The target was a zinc transporter, or possibly one domain of it, with this sequence: MIFNKTTIRNHHGHDHEHDQEHCHSHCSGGSVAENKDEKTLNILLVHWVNHNESHEEGFREWVDKARDMGKEETANNIEEAIKYLRKANEMLLEAKKNM

The starting design was an 84-residue minibinder: SHLKKLSPRLRRIARRVTRRVKAFIRREGRPIPREIARIIAEEVKREGLSEEEGVDILLRVLENLPKLTHRQVERIVRFFFNML

Folding the sequences together gives this model.
Amino acid sequence: MIFNKTTIRNHHGHDHEHDQEHCHSHCSGGSVAENKDEKTLNILLVHWVNHNESHEEGFREWVDKARDMGKEETANNIEEAIKYLRKANEMLLEAKKNM
Amino acid sequence: SHLKKLSPRLRRIARRVTRRVKAFIRREGRPIPREIARIIAEEVKREGLSEEEGVDILLRVLENLPKLTHRQVERIVRFFFNML
Repeated sequence: MIFNKTTIRNHHGHDHEHDQEHCHSHCSGGSVAENKDEKTLNILLVHWVNHNESHEEGFREWVDKARDMGKEETANNIEEAIKYLRKANEMLLEAKKNM
Repeated sequence: SHLKKLSPRLRRIARRVTRRVKAFIRREGRPIPREIARIIAEEVKREGLSEEEGVDILLRVLENLPKLTHRQVERIVRFFFNML
């Protein structure tokens, strides 16, 4: 992983995402940008939950396969990861509820 | 899945938009968030859908695009609302 390690946000991941939105997002300085952020977050919360459920399905398939290979500790670690993913989804759903 | 159950009409629209977005990505060789959002928003407008119905379509389309990064999804969502 050492070659591809980047600091989290120091270069914005090489993205130049100030195309057509720059004036609207920064010029208003306020309520319009916040309105879009609230709507965006509402949608992202649902998407993140669904995305995590898709990962959980894949993880579960590989728990079974790992046990079939005799890799019991690996399977147990993946199964534990699934429990954390479910807990994360509970909190994301709570966040959406509190919007 | 936490997707709303869609009416038969909305399911047909979601399938059509998903096919168009996938064809676009295949043609371009990569996902381009602004153009993906444009495809979705234009179909939402063409069909006369409400914003809520448009969001339902958007979420269904995103569910069928599993290779998108976090940042790509956020950009699609932001562009989508700017285009409605």

The site was a helical surface running from Lys36 to Glu53 of the target, joined by Leu93. Its middle was largely nonpolar, built around Ile43, Leu44, Val46 and the ring of His47. The charged Lys36, Asp37 and Lys39 lay at one end, and Asn50 and Glu53 at the other. The binder covered the middle and the charged end with helices 3 and 4, and reached the far end with its N-terminal loop.

Nothing was measured in a laboratory, and every structure and outcome here was computed. Each round made one mutation in the template, meaning the best design up to that point.

Round 1 made R34L in helix 2 of the binder, where Arg34 had no lasting contact with the target. Per the model, the mutation probably left recognition of the target intact. The leucine found no stable partner either, although the binder's placement shifted. Neither a charge nor a nonpolar side chain seemed to matter here, and the starting design remained the template.

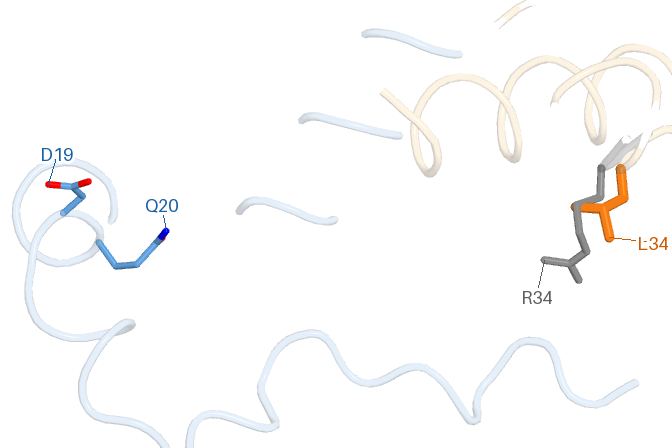
R34L is shown with target Asp19 and Gln20, with the old side chain in gray, the new one in orange and the target's residues in blue. Each close-up shows one of several predicted models, with close polar atoms joined by dashes; the text counts only contacts that most of the models share.

Round 2 made V73L in helix 4, where the binder's Val73 rested against target His47. The substitution reduced predicted affinity for the target and was dropped. The variant could not be placed with confidence, so no new contacts could be assigned. Leucine reaches farther than valine and branches differently, and it may have been too bulky for the space beside His47.

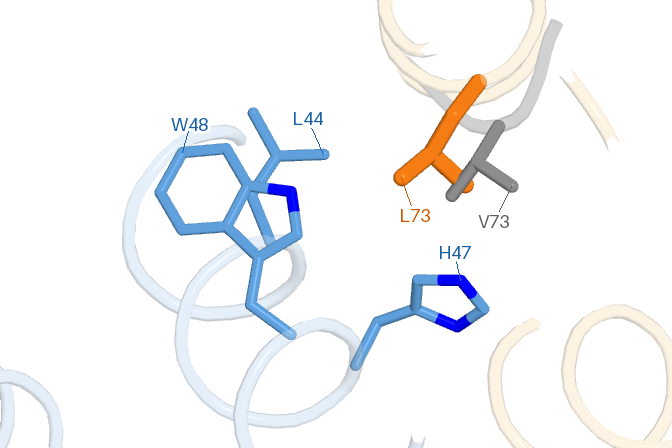
V73L is shown with target Leu44, His47 and Trp48.

Round 3 made K67F in the loop between helices 3 and 4, where Lys67 had no regular partner on the target. By the model's reckoning, the variant was a stronger binder than the template, and it took over that role. The binder settled into a different position, but Phe67 made no persistent target contact. The aromatic ring may have helped organize the loop and its flanking helices, though the contacts did not explain the gain.

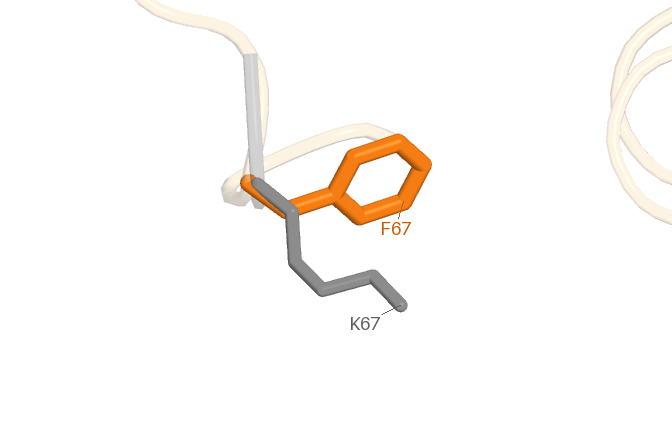
K67F is shown with the old binder laid onto the new pose and no target residue near enough to draw.

Round 4 made T18V in helix 1, at a threonine that did not engage the target. It probably made no difference to predicted binding and was not kept. Val18 also stayed clear of the target, while the binder's Leu62 came to lie against target His47. Exchanging a hydroxyl for a methyl preserved the side chain's shape, which likely explained the tolerance.

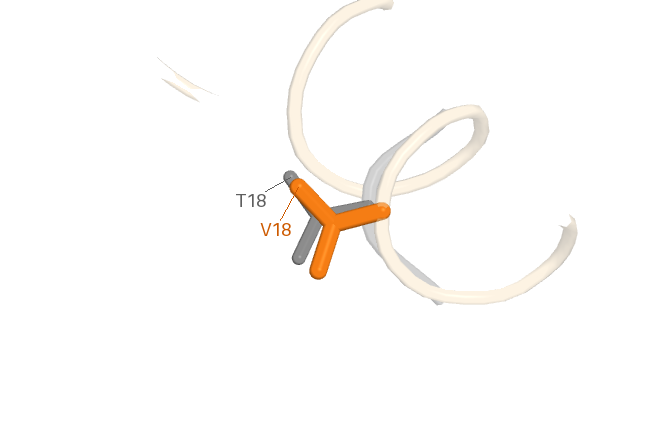
T18V is shown with no target residue close enough to draw.

Round 5 made L59I in helix 3, where Leu59 lay across target Ile43, Val46 and His47. Per the model, the mutation probably impaired recognition of the target, so leucine stayed. Ile59 held on to Val46 alone, and the binder moved. Its Glu63 now met target Asn50, while its Arg78 lost packing against target Thr40. Isoleucine is just as nonpolar as leucine but branches closer to the backbone, so the loss probably came from a shape that could not span the central patch.

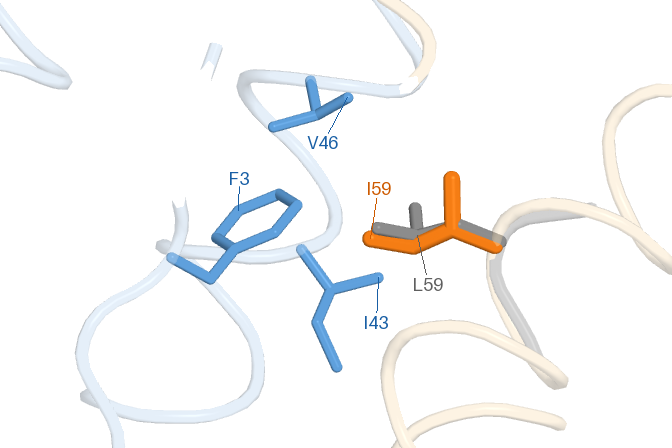
L59I is shown with target Phe3, Ile43 and Val46, with the old binder superimposed on the new pose.

Round 6 made H2I in the N-terminal loop. His2 leaned on target Val49 and Leu93, formed a hydrogen bond with Glu53, and had a backbone hydrogen bond to Asn50. The substitution was neutral with respect to predicted affinity and was set aside. In a shifted pose, Ile2 kept the packing and the backbone bond, added target Val46 and lost the bond to Glu53. The binder's Ser1 gained a backbone hydrogen bond to that glutamate, so gains and losses plausibly cancelled.

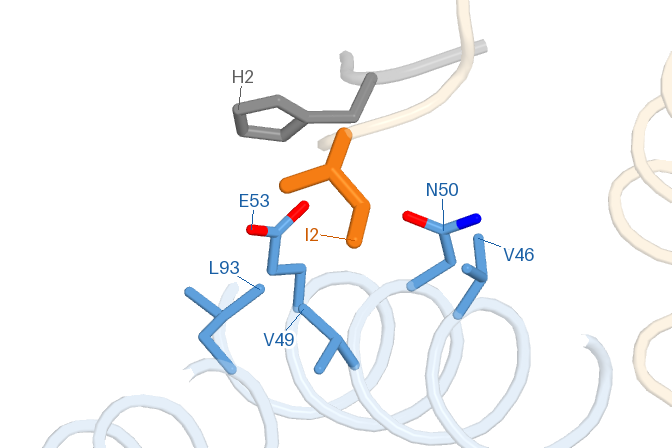
H2I is shown with target Val46, Val49, Asn50, Glu53 and Leu93.

Round 7 made E63A in helix 3, where the template's Glu63 had no sustained contact with the target. By the model's reckoning, this variant bound more strongly than the template, and K67F+E63A was carried forward. Ala63 gained no partner, so direct contacts offered no explanation. Alanine favors helices, and it may have steadied the one that presented Leu59 to the target.

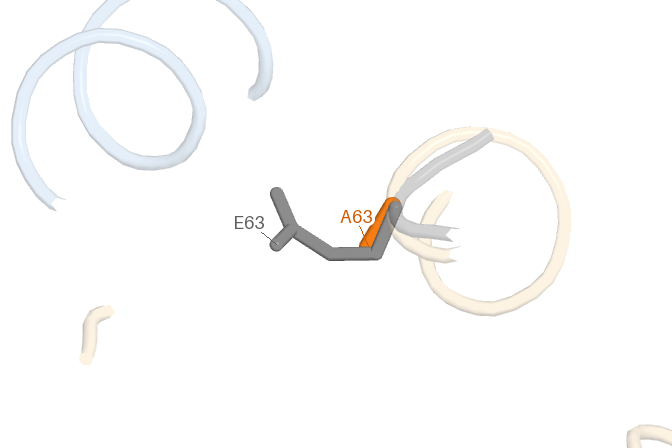
E63A is shown with the old binder overlaid on the new pose and no target residue within drawing range.

Round 8 made E51D in helix 3, where Glu51 formed a salt bridge with target Lys39. The mutation probably had no effect on modelled binding, and the template stood. Asp51 kept the negative charge but no longer held the lysine, presumably because it was a methylene shorter. That suggested the bridge contributed little, as is common for ion pairs exposed to water.

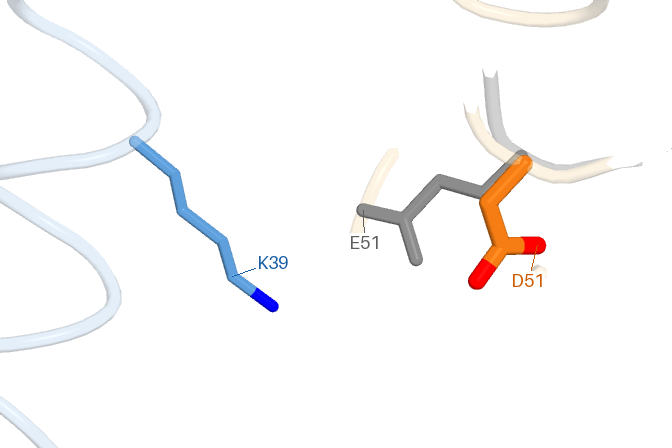
E51D is shown with target Lys39.

Round 9 made N82Q in helix 4, where Asn82 was hydrogen-bonded to target Lys36. Per the model, recognition of the target was probably unaffected, and asparagine was retained. The longer glutamine lost the bond and formed nothing lasting in its place. This polar link at the edge of the site also appeared dispensable.

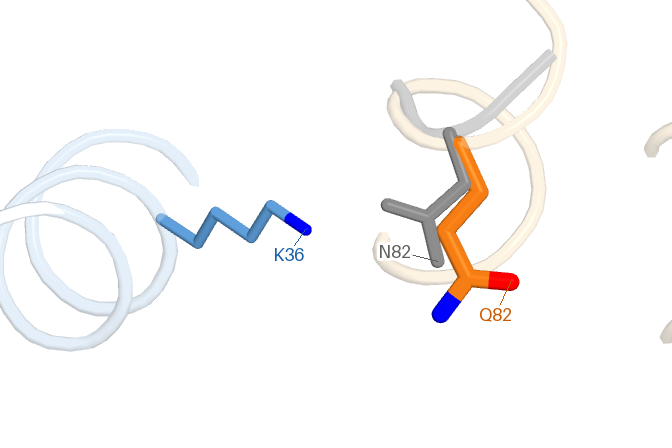
N82Q is shown with target Lys36.

Round 10 made L84Q at the binder's C-terminus, where Leu84 had no stable hold on the target. The substitution was neutral for computed affinity and was not adopted. Gln84 was equally unengaged. A chain end outside the interface probably had little reason to prefer a nonpolar side chain to a polar one.

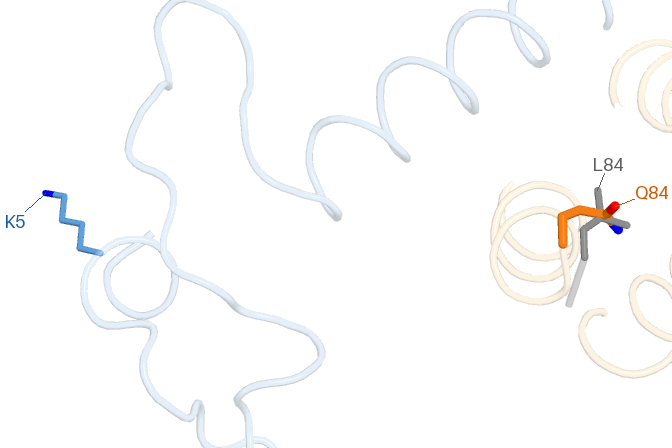
L84Q is shown with target Lys5.

Round 11 made F81L in helix 4, where Phe81 pressed against target Lys39 and Ile43. The model rated the variant a stronger binder than the template, which therefore became K67F+E63A+F81L. Leu81 kept those partners and also nestled against target Thr40. A smaller, branched side chain probably followed this part of the target's helix more closely than a flat, rigid ring had.

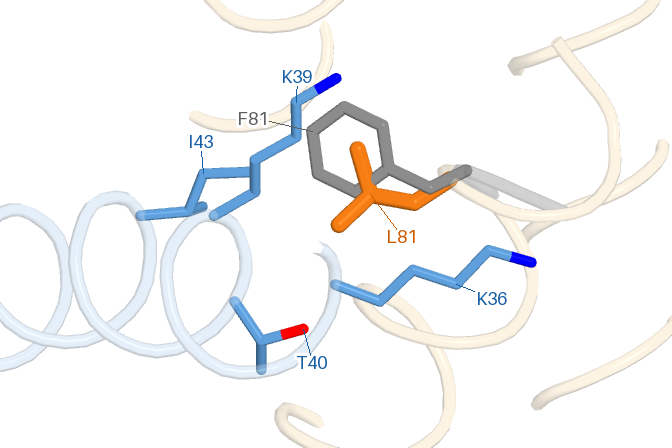
F81L is shown with target Lys36, Lys39, Thr40 and Ile43.

Round 12 made H70D in helix 4, where His70 only grazed target Trp48. It probably made no difference to predicted binding, and histidine stayed. Asp70 brushed the tryptophan just as lightly. The contact was likely too marginal for the loss of a ring or the arrival of a negative charge to register.

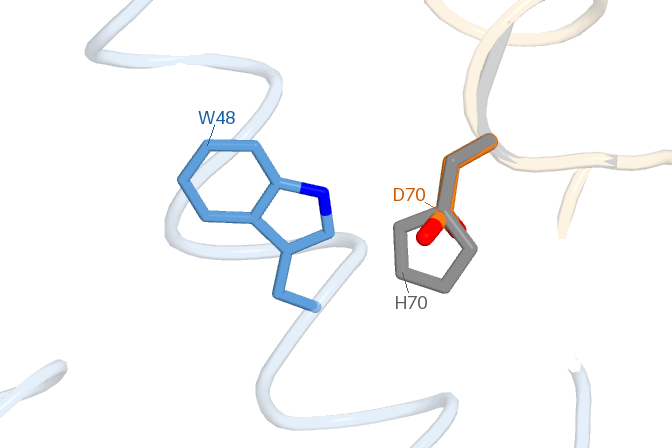
H70D is shown with target Trp48, with the old binder laid onto the new pose.

Round 13 made E74D in helix 4, where Glu74 lay against target Leu44. Per the model, the mutation probably left recognition intact, and it was not taken forward. The shorter Asp74 only skimmed target Thr40 and Leu44. Since looser packing carried no evident cost, the glutamate's contact was probably a minor part of the interface.

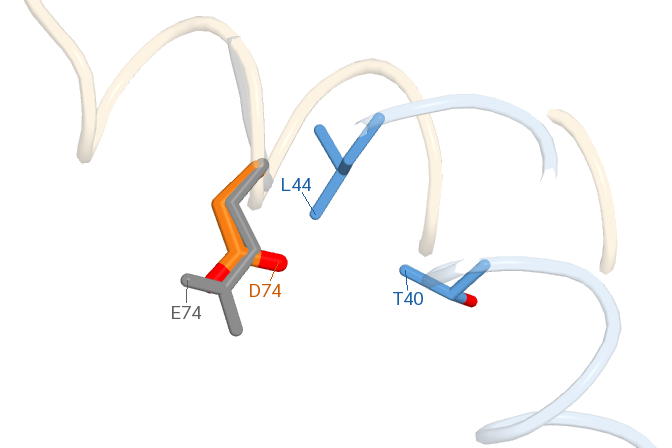
E74D is shown with target Thr40 and Leu44, with the old binder superimposed on the new pose.

Round 14 made H70I, again replacing the histidine that lightly touched target Trp48. The substitution was neutral with respect to predicted affinity, leaving the template unchanged. Ile70 did pack against the tryptophan, as might be expected of a nonpolar side chain. With histidine, aspartate and isoleucine all faring alike, however, this position seemed to have little influence.

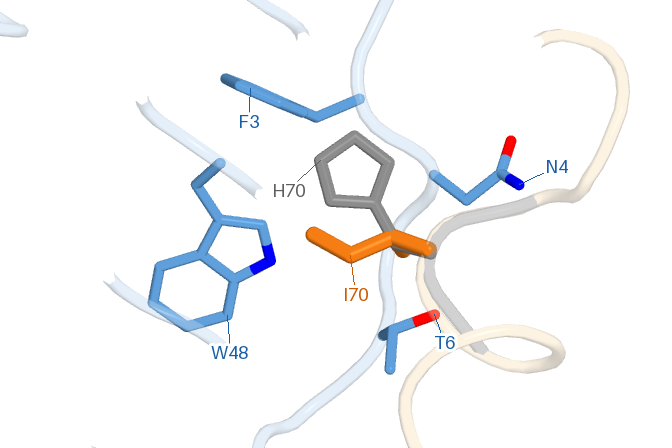
H70I is shown with target Trp48, Phe3, Asn4 and Thr6, with the old binder overlaid on the new pose.

Round 15 made S1H at the binder's N-terminus, where Ser1 made glancing contact with target Asn50 and Glu53. By the model's reckoning, the variant was about as good a binder as the template and did not replace it. His1 formed a backbone hydrogen bond to Glu53. Such a bond at a probably mobile chain end may have been worth little.

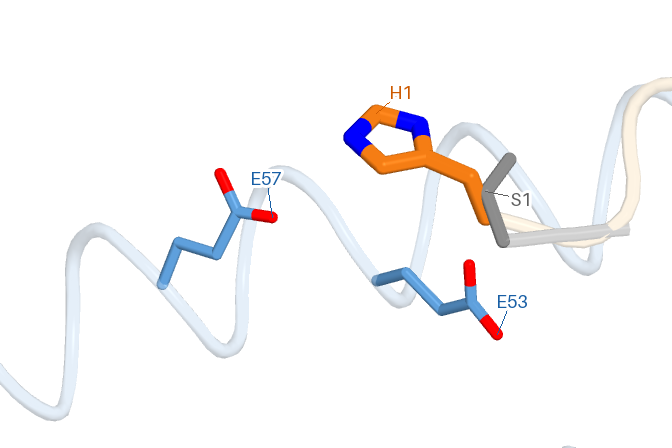
S1H is shown with target Glu53 and Glu57, with the old binder laid onto the new pose.

Round 16 made L62M in helix 3, where Leu62 only just reached target His47. It probably left predicted binding unchanged and was not kept. The flexible methionine settled against His47, but the binder's Leu81 lost its packing on target Thr40. A gain in one part of the site may have been offset by the loss in another.

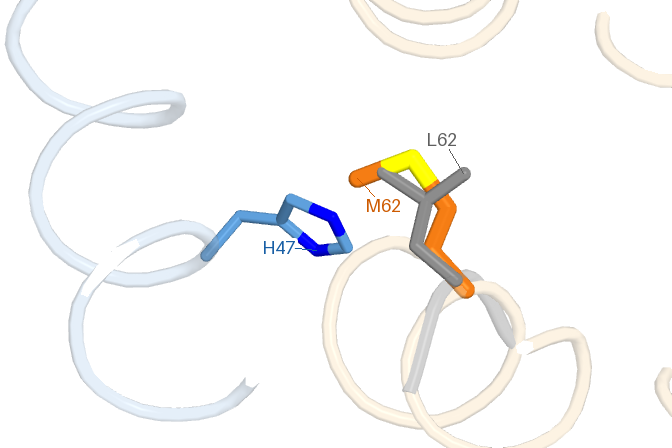
L62M is shown with target His47.

The best design overall was K67F+E63A+F81L, which ranked far above the start and had a confidently predicted interface. Its sequence was: SHLKKLSPRLRRIARRVTRRVKAFIRREGRPIPREIARIIAEEVKREGLSEEEGVDILLRVLANLPFLTHRQVERIVRFFLNML

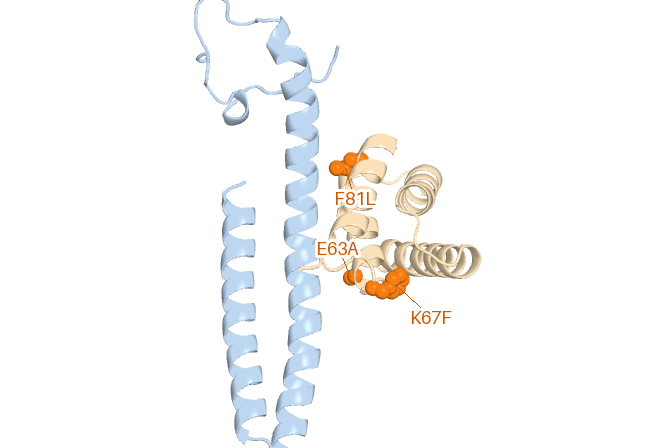
The whole final complex is shown with the target in pale blue, the binder in pale orange and the side chains that differ from the start as orange spheres.

The predictions favored a binder that covered the middle of the site with closely fitted aliphatic side chains. Target Ile43 was the hub, surrounded by the binder's Val55, Leu58, Leu59, Val77 and Leu81, although positions 55, 58 and 77 were never varied. Leucine was preferred to isoleucine at binder position 59, where it spanned target Ile43, Val46 and His47. It was also preferred to phenylalanine at position 81, against target Lys39, Thr40 and Ile43. Beside target His47, binder position 73 did better with valine than with leucine.

The rim was more forgiving. The binder's Glu51 and Asn82 could each give up a link to a target lysine without predicted cost, though the losses were never combined, and the salt bridge from its Arg78 to target Asp37 went untested. Binder position 2 accepted histidine or isoleucine against target Val49 and Leu93, and closer packing from positions 62 and 70 brought no net benefit. Away from direct contact, the predictions favored Ala63 and Phe67, perhaps for their effect on the binder's own fold. The changes to avoid were seemingly conservative ones in the core of the interface, namely extra length at position 73 and branching near the backbone at position 59.